The target was 6-carboxy-5,6,7,8-tetrahydropterin synthase.

Target sequence: MEIVSVSEPIDKQPKLKYQSTKVFDGFSTCFRQWRSQGSHCHFLHGYSVSFKVWFEGELDHHCWVWDFGGMKKARTQIDGMNPKAWMEYMFDHTVIVAEDDPYLPSFYQLQEQGVIQLRVLQAVSAEKFAELVLTKLNEFVQTETAGRVRVKRVEFREHERNSAVVESN

Starting minibinder sequence: GKPLTYKQLLDIQKQVEKENPKTAALLSAQKRSDIFMEMVKIVKAQGITDKAAARKVKEKVFARYSKRRRAALAAGDNSDN

In silico complex, binder last:
Amino acid sequence: MEIVSVSEPIDKQPKLKYQSTKVFDGFSTCFRQWRSQGSHCHFLHGYSVSFKVWFEGELDHHCWVWDFGGMKKARTQIDGMNPKAWMEYMFDHTVIVAEDDPYLPSFYQLQEQGVIQLRVLQAVSAEKFAELVLTKLNEFVQTETAGRVRVKRVEFREHERNSAVVESN
Amino acid sequence: GKPLTYKQLLDIQKQVEKENPKTAALLSAQKRSDIFMEMVKIVKAQGITDKAAARKVKEKVFARYSKRRRAALAAGDNSDN
């Protein structure tokens, strides 16, 4: 029969990875998926959108994956903005157009005329939006936590019934 | 001369990017759009209606953004500057 010591130091326990989630919602954006001929998605129209983000990592000294209240106070920025402001810049009251959309010249004209806030991305789809958010927030949180925390998963939701998910490996 | 259209200015930008593919690949689509809007602003402010002159503006703006991007990468900053 093995005699087990009374205790082991807490710092010798197996390291666990935890996940915490944050929902970024309240965005109103317009976009079209220009290659979807014969679908309602081919037309430009408005969407009420949200993102759910899974942060994964080891706990800090507060026993948190990451302090969500600290996002506005973080020194690290996404394109010169805090994460919430960047999300609003990209997805709130904007028109998002693919770089290869044949009507891109017309959208630039509308922006010059002051009737839209144009955002141009390489590709436009629910999956590509989720991927963009994963990429930007992962860079942010990796820098802010010196590699302790990563973004594991992003869910883009345009309706209660429709979503797209991307996961990092 | 007749003002250049958005299509003509976009075609100029696409040609410069096609001729400089490694440099263009350093920039996100959003940054390429920022470059485009700056080119349009300069072209209109200076009354440029000649395609070759507009191309020179695009090349100058494109080079400035590319230099800034390379400097950021050399400093270990992977953000989209």
């Amino acid at each position: 029969m093995e005699i087990v010591s009374v205790s082991e130091p807490i710092d010798k326990q197996p390291k666990l990875k935890y996940q915490s989630t944050k929902v970024f919602d309240g965005f109103s954006t317009c976009f079209r998926q220009w290659r979807s001929q014969g679908s309602h998605c081919h037309f430009l129209h408005g969407y009420s959108v949200s993102f759910k983000v899974w942060f994964e990592g080891e706990l800090d000294h507060h026993c948190w994956v990451w302090d969500f209240g600290g996002m506005k106070k973080a020194r690290t920025q996404i394109d010169g903005m805090n994460p919430k402001a960047w999300m609003e810049y990209m997805f709130d009251h904007t028109v998002i157009v693919a770089e290869d959309d044949p009507y891109l010249p017309s959208f630039y004209q509308l922006q010059e005329q002051g009737v839209i806030q144009l955002r141009v991305l390489q590709a436009v789809s629910a999956e590509k939006f989720a991927e963009l958010v994963l990429t930007k927030l992962n860079e942010f949180v990796q820098t802010e936590t010196a590699g302790r925390v990563r973004v594991k998963r992003v869910e883009f939701r345009e309706h209660e019934r429709n979503s797209a998910v991307v996961e990092s490996n | 001369g007749k003002p250049l259209t958005y299509k003509q200015l976009l075609d100029i930008q696409k040609q410069v990017e096609k001729e400089n593919p490694k440099t263009a690949a350093l920039l996100s689509a959003q940054k390429r759009s920022d470059i485009f809007m700056e080119m349009v602003k300069i072209v209109k402010a200076q009354g440029i209606t000649d395609k070759a002159a507009a191309r020179k503006v695009k090349e100058k703006v494109f080079a400035r953004y590319s230099k800034r991007r390379r400097a950021a990468l050399a400093a270990g900053d992977n953000s989209d500057n």

All structures were computed, and each effect came from comparing predicted interfaces rather than from measurement.

Q30->Y/S33->Y in the binder, when compared with the starting template, produced far looser predicted binding. In helix 3, binder S33 had hydrogen-bonded to target Y108 and rested against V120, while binder Q30 only grazed the target. The variant could not be placed reliably, so crowding by the two new rings was only a possible explanation.

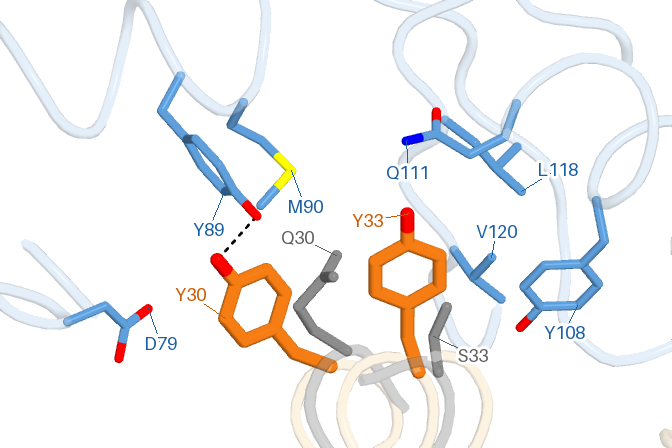
Q30->Y/S33->Y near target Y89, Y108 and V120, with old side chains in gray, new ones in orange and target residues in blue. Each close-up shows one of several predicted models, with close polar atoms joined by dashes; the text counts only contacts that most of the models share.

F36->W/K44->A meant a probable large impairment of binding. Binder F36 had lain against target Y108, and binder K44 had formed a salt bridge with target E112. No dependable binding arrangement emerged, and either the bulkier ring or the loss of the charge pair could have been responsible.

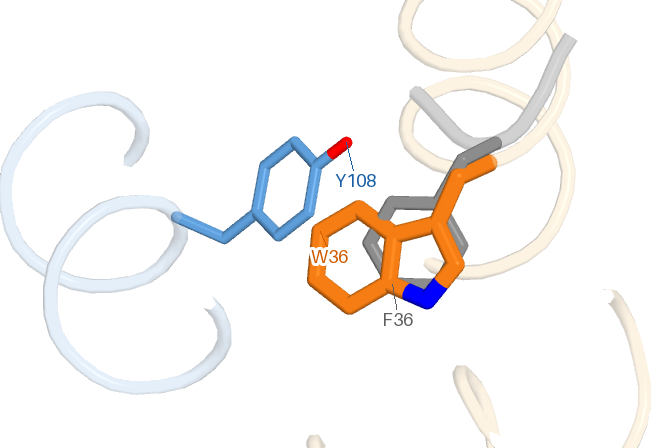
F36->W beside target Y108.

The L10->M/S33->L variant, built from the same template, was predicted to be much the weaker binder. Binder L10, in helix 1, had covered target L104, P105 and Y108. The variant's position on the target was uncertain, but leucine at binder position 33 could not supply serine's hydrogen bond and may have been too bulky.

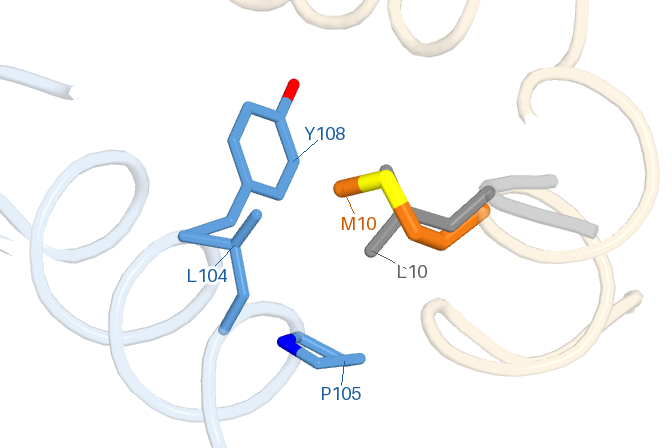
L10->M with target L104, P105 and Y108.

Within the binder, the L10->Y/N78->D change decreased predicted affinity. Binder Y10 kept leucine's partners and added a hydrogen bond to the backbone of target E99, while binder loop position 78 lost a faint contact with target E139. Elsewhere, binder K7 left target P105, and binder D80 lost its salt bridge to target K136. These losses may have outweighed the new bond.

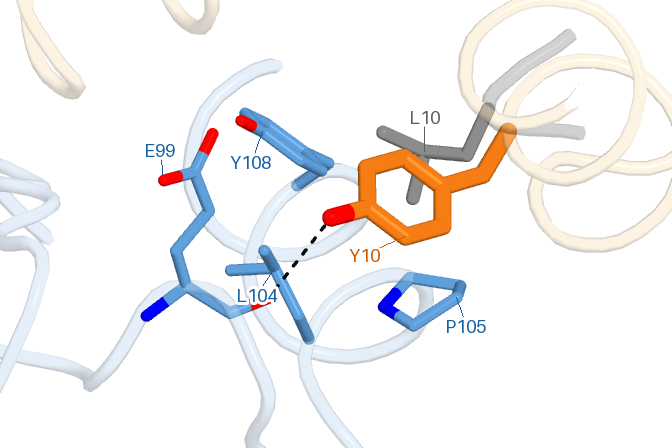
L10->Y with target E99, L104, P105 and Y108.

A29->Q/R32->E was expected to weaken binding greatly. In helix 3, binder R32 had formed a salt bridge with target E99, whereas the glutamate replacing it made no lasting contact. Binder Q29 hydrogen-bonded to that same target residue and traded alanine's contact with target Q122 for V120. A neutral hydrogen bond was plausibly poor compensation for reversing a complementary charge.

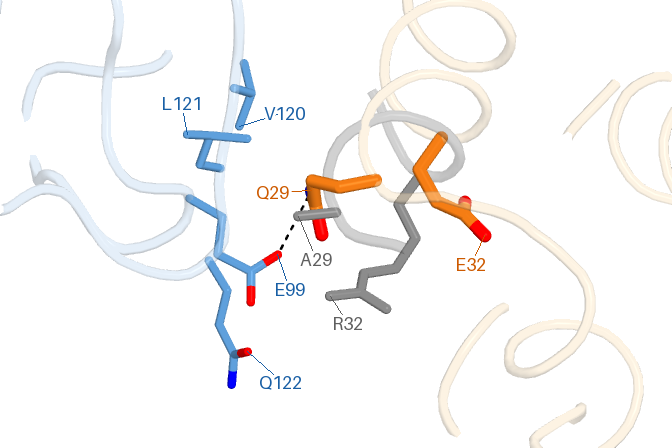
A29->Q/R32->E near target E99, V120, L121 and Q122.

Y6->F/S33->A seemed to enhance modelled affinity, and this variant became the template. In helix 1, binder F6 lost tyrosine's hydrogen bond to target E112 but still lay against P105, Y108, Q109 and E112. Binder A33 replaced serine's hydrogen bond to target Y108 with nonpolar contact and stayed against V120. Binder Q30 gained contact with target R119 and a backbone-to-backbone hydrogen bond with V120, and binder M37 reached target Q111, although the salt bridge from binder D80 to target K136 disappeared. Removing two hydroxyls may have let the helices settle more snugly, but neither edit could be credited alone.

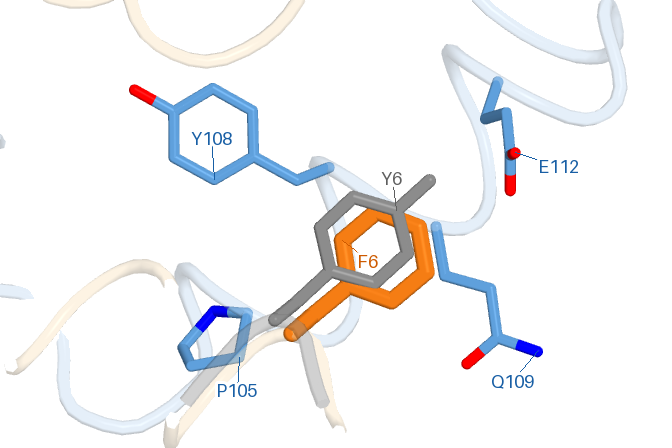
Y6->F among target P105, Y108, Q109 and E112.

Compared with the new template, K7->Y/A33->Y produced far looser computed binding. Binder K7 had touched target P105, and binder A33 had fitted against target Y108 and V120. The variant had no reliable placement. This echoed the earlier tyrosine at binder position 33 and suggested too little room there for a ring.

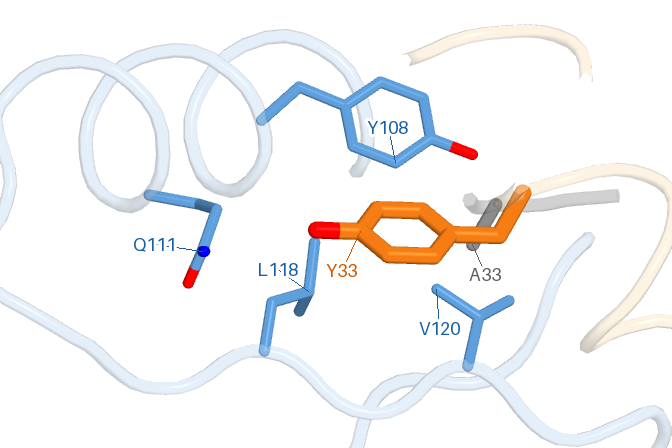
A33->Y with target Y108, Q111, L118 and V120.

For A29->Q/F36->W, the prediction was a severe impairment. Binder A29 had sat against target V120 and L121, and binder F36 against target Y108. Both edits added bulk to the contact face of helix 3, which may have prevented a close fit, but the complex was too uncertain to show this.

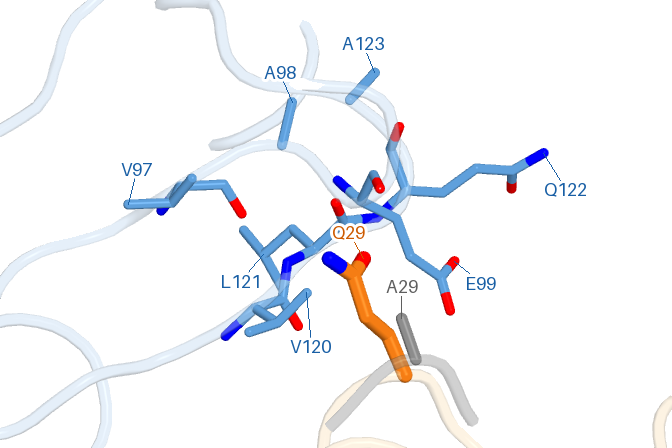
A29->Q, with the variant laid onto the earlier design's pose, near target E99, V120, L121 and Q122.

The F6->T/M37->Y variant was modelled as a far weaker binder than its template. Binder T6 kept target P105 and Q109 but no longer reached Y108 or E112. Binder Y37 lost the same two partners, retaining only target Q111. Both helices thus gave up contact with one patch, a likely cost that a new hydrogen bond from binder Q30 to target Y89 did not offset.

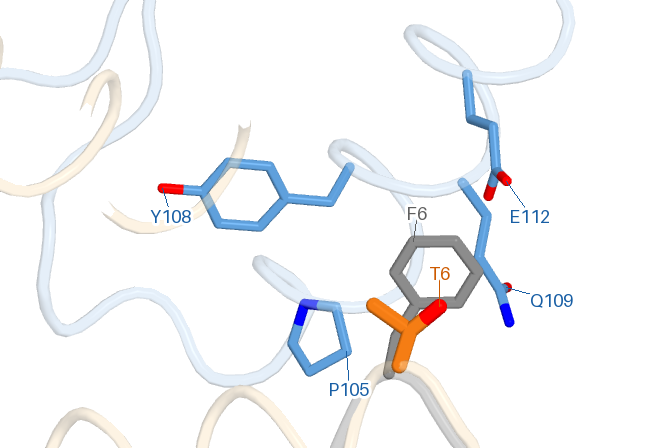
F6->T with target P105, Y108, Q109 and E112.

The A33->R/N81->S change decreased the binder's computed affinity. Binder R33 stayed against target Y108 and V120 and added hydrogen bonds to Q111 and the L118 backbone, but it brought a positive charge close to target R119. At the binder's C-terminus, S81 made fuller contact with target D79 than asparagine had. Charge repulsion, along with the separation of binder M37 from target E112, may have outweighed these gains.

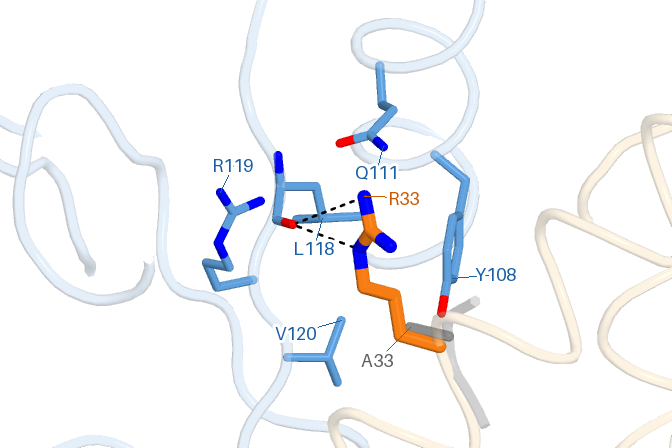
A33->R among target Y108, Q111, L118, R119 and V120.

F36->Y/D80->P was expected to weaken binding sharply. Binder Y36 still lay against target Y108. In the binder's terminal loop, P80 met target K136 and E139, giving up both a backbone hydrogen bond and a like-charge approach to target D79, which now paired with binder K31. These contacts did not explain so large a decline.

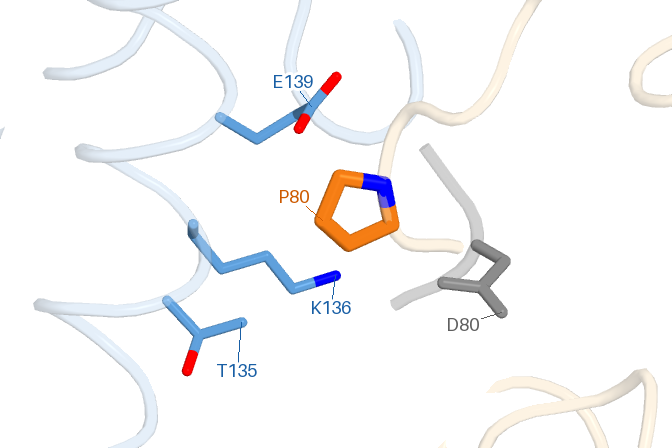
D80->P, with the old binder laid onto the new pose, near target T135, K136 and E139.

M37->H/N81->H seemed to diminish predicted affinity greatly. Binder M37 had spanned target Y108, Q111 and E112, whereas histidine only brushed the last two. Binder H81 settled against target D79, but binder Q30 shifted toward target M90, losing its R119 contact and a hydrogen bond to the V120 backbone. As with tyrosine at binder position 37, a rigid ring appeared unable to follow the surface as flexible methionine did.

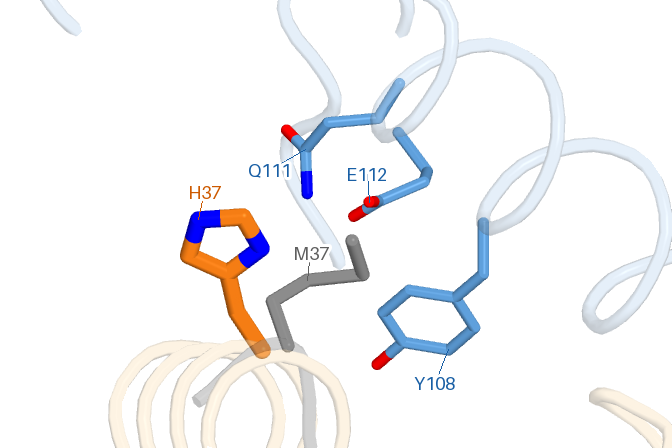
M37->H beside target Y108, Q111 and E112.

A29->L/N81->Y produced much looser modelled binding than the template. Binder L29 touched target E99, L121 and Q122 but left V120, and binder Y81 found no stable partner. The backbone pairing of binder Q30 with target V120 was lost, as were the salt bridge from binder R32 to target E99 and the hydrogen bond from binder D80 to target D79. The larger leucine may have pushed this part of helix 3 away from the target strand.

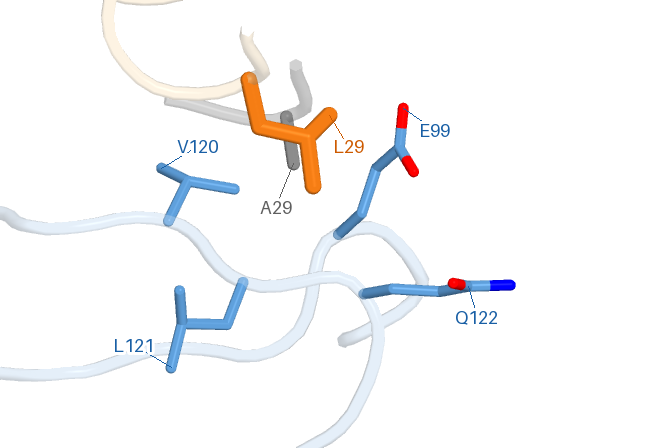
A29->L with target E99, V120, L121 and Q122.

K14->A/S79->R amounted to a probable impairment of binding. Binder K14, in helix 1, had only skimmed target E99, and alanine made no lasting contact. Binder loop position 79 remained in marginal contact with target Q77 and D79. Binder Q30, however, lost its contact with target R119 and its hydrogen bonds to the V120 backbone. That could account for the decline, although its link to either edit was unclear.

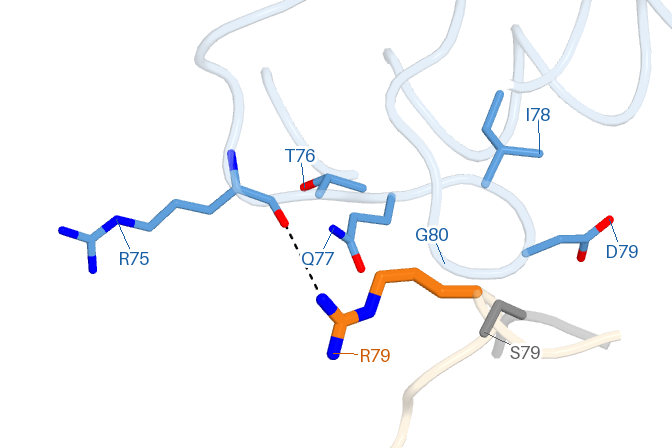
Binder S79->R near target Q77, I78 and D79.

Built from the template, the L10->H/K58->L variant was predicted to be the stronger binder, and both edits were carried forward. Binder H10 kept target P105 and Y108 but gave up L104. Binder position 58, in helix 4, had no persistent target contact before or after, and the only contact gained was between binder N81 and target D79. The contacts left the improvement unexplained.

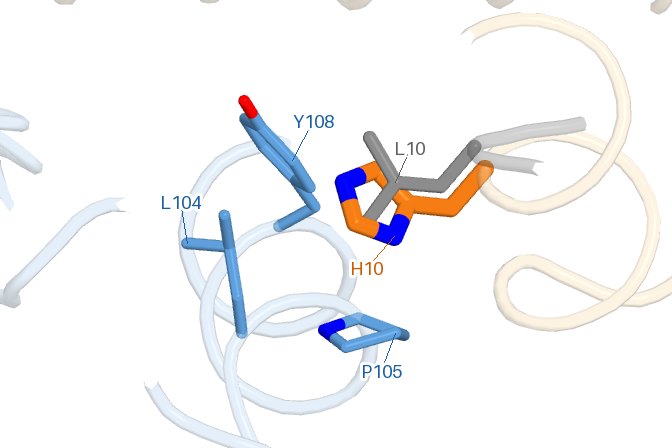
L10->H with target L104, P105 and Y108.

Within the binder, the K7->F/E17->L change increased predicted affinity over the updated template, and both edits were kept. Binder F7 lay against target P105 as lysine had, now offering an aromatic face to the proline ring. In the same helix, binder E17 had been close to the like-charged target E99, which leucine only grazed. Better nonpolar contact, relief of repulsion or both may have helped, even though binder N81 lost its close contact with target D79.

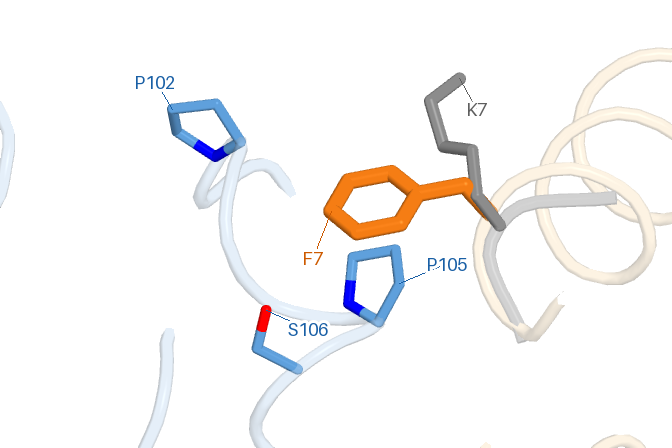
K7->F near target P102, P105 and S106.

The best design overall carried Y6->F/K7->F/L10->H/E17->L/S33->A/K58->L. It was predicted to bind far better than the starting design, and its interface was modelled with confidence.

Final sequence: GKPLTFFQLHDIQKQVLKENPKTAALLSAQKRADIFMEMVKIVKAQGITDKAAARKVLEKVFARYSKRRRAALAAGDNSDN

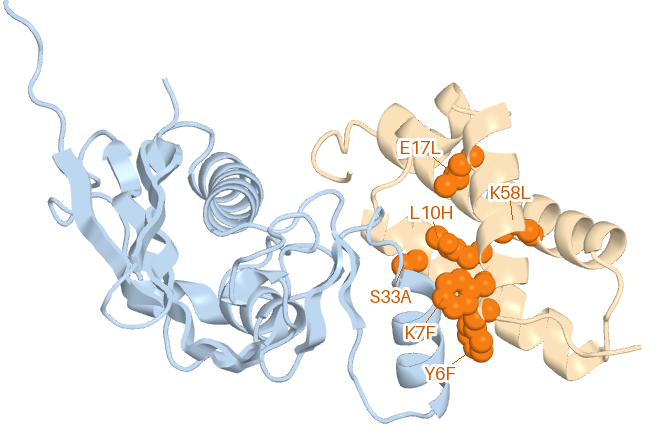
The final complex, with the target in pale blue, the binder in pale orange and side chains that differ from the start as orange spheres.

The predictions favored a binder that surrounded target Y108 from two helices, using F6 and H10 on helix 1 and A33, F36 and M37 on helix 3. Rings at binder positions 6, 7 and 10 also covered target P105. Small alanines at binder positions 29 and 33 appeared to suit a close approach to the target strand, where binder Q30 hydrogen-bonded to the backbone of target V120. Positive side chains at binder positions 32 and 44 complemented target E99 and E112, and the best design had no acid at binder position 17.

Because every variant carried two edits, preferences at single positions remained inferences. On that basis, the predictions favored avoiding bulk at binder positions 29 and 33, a short side chain at 6, tryptophan or tyrosine at 36, rings at 37, and like charges near target E99 or R119. They generally favored preserving close packing and the existing pairings with target E99, E112 and V120 over adding new side-chain hydrogen bonds.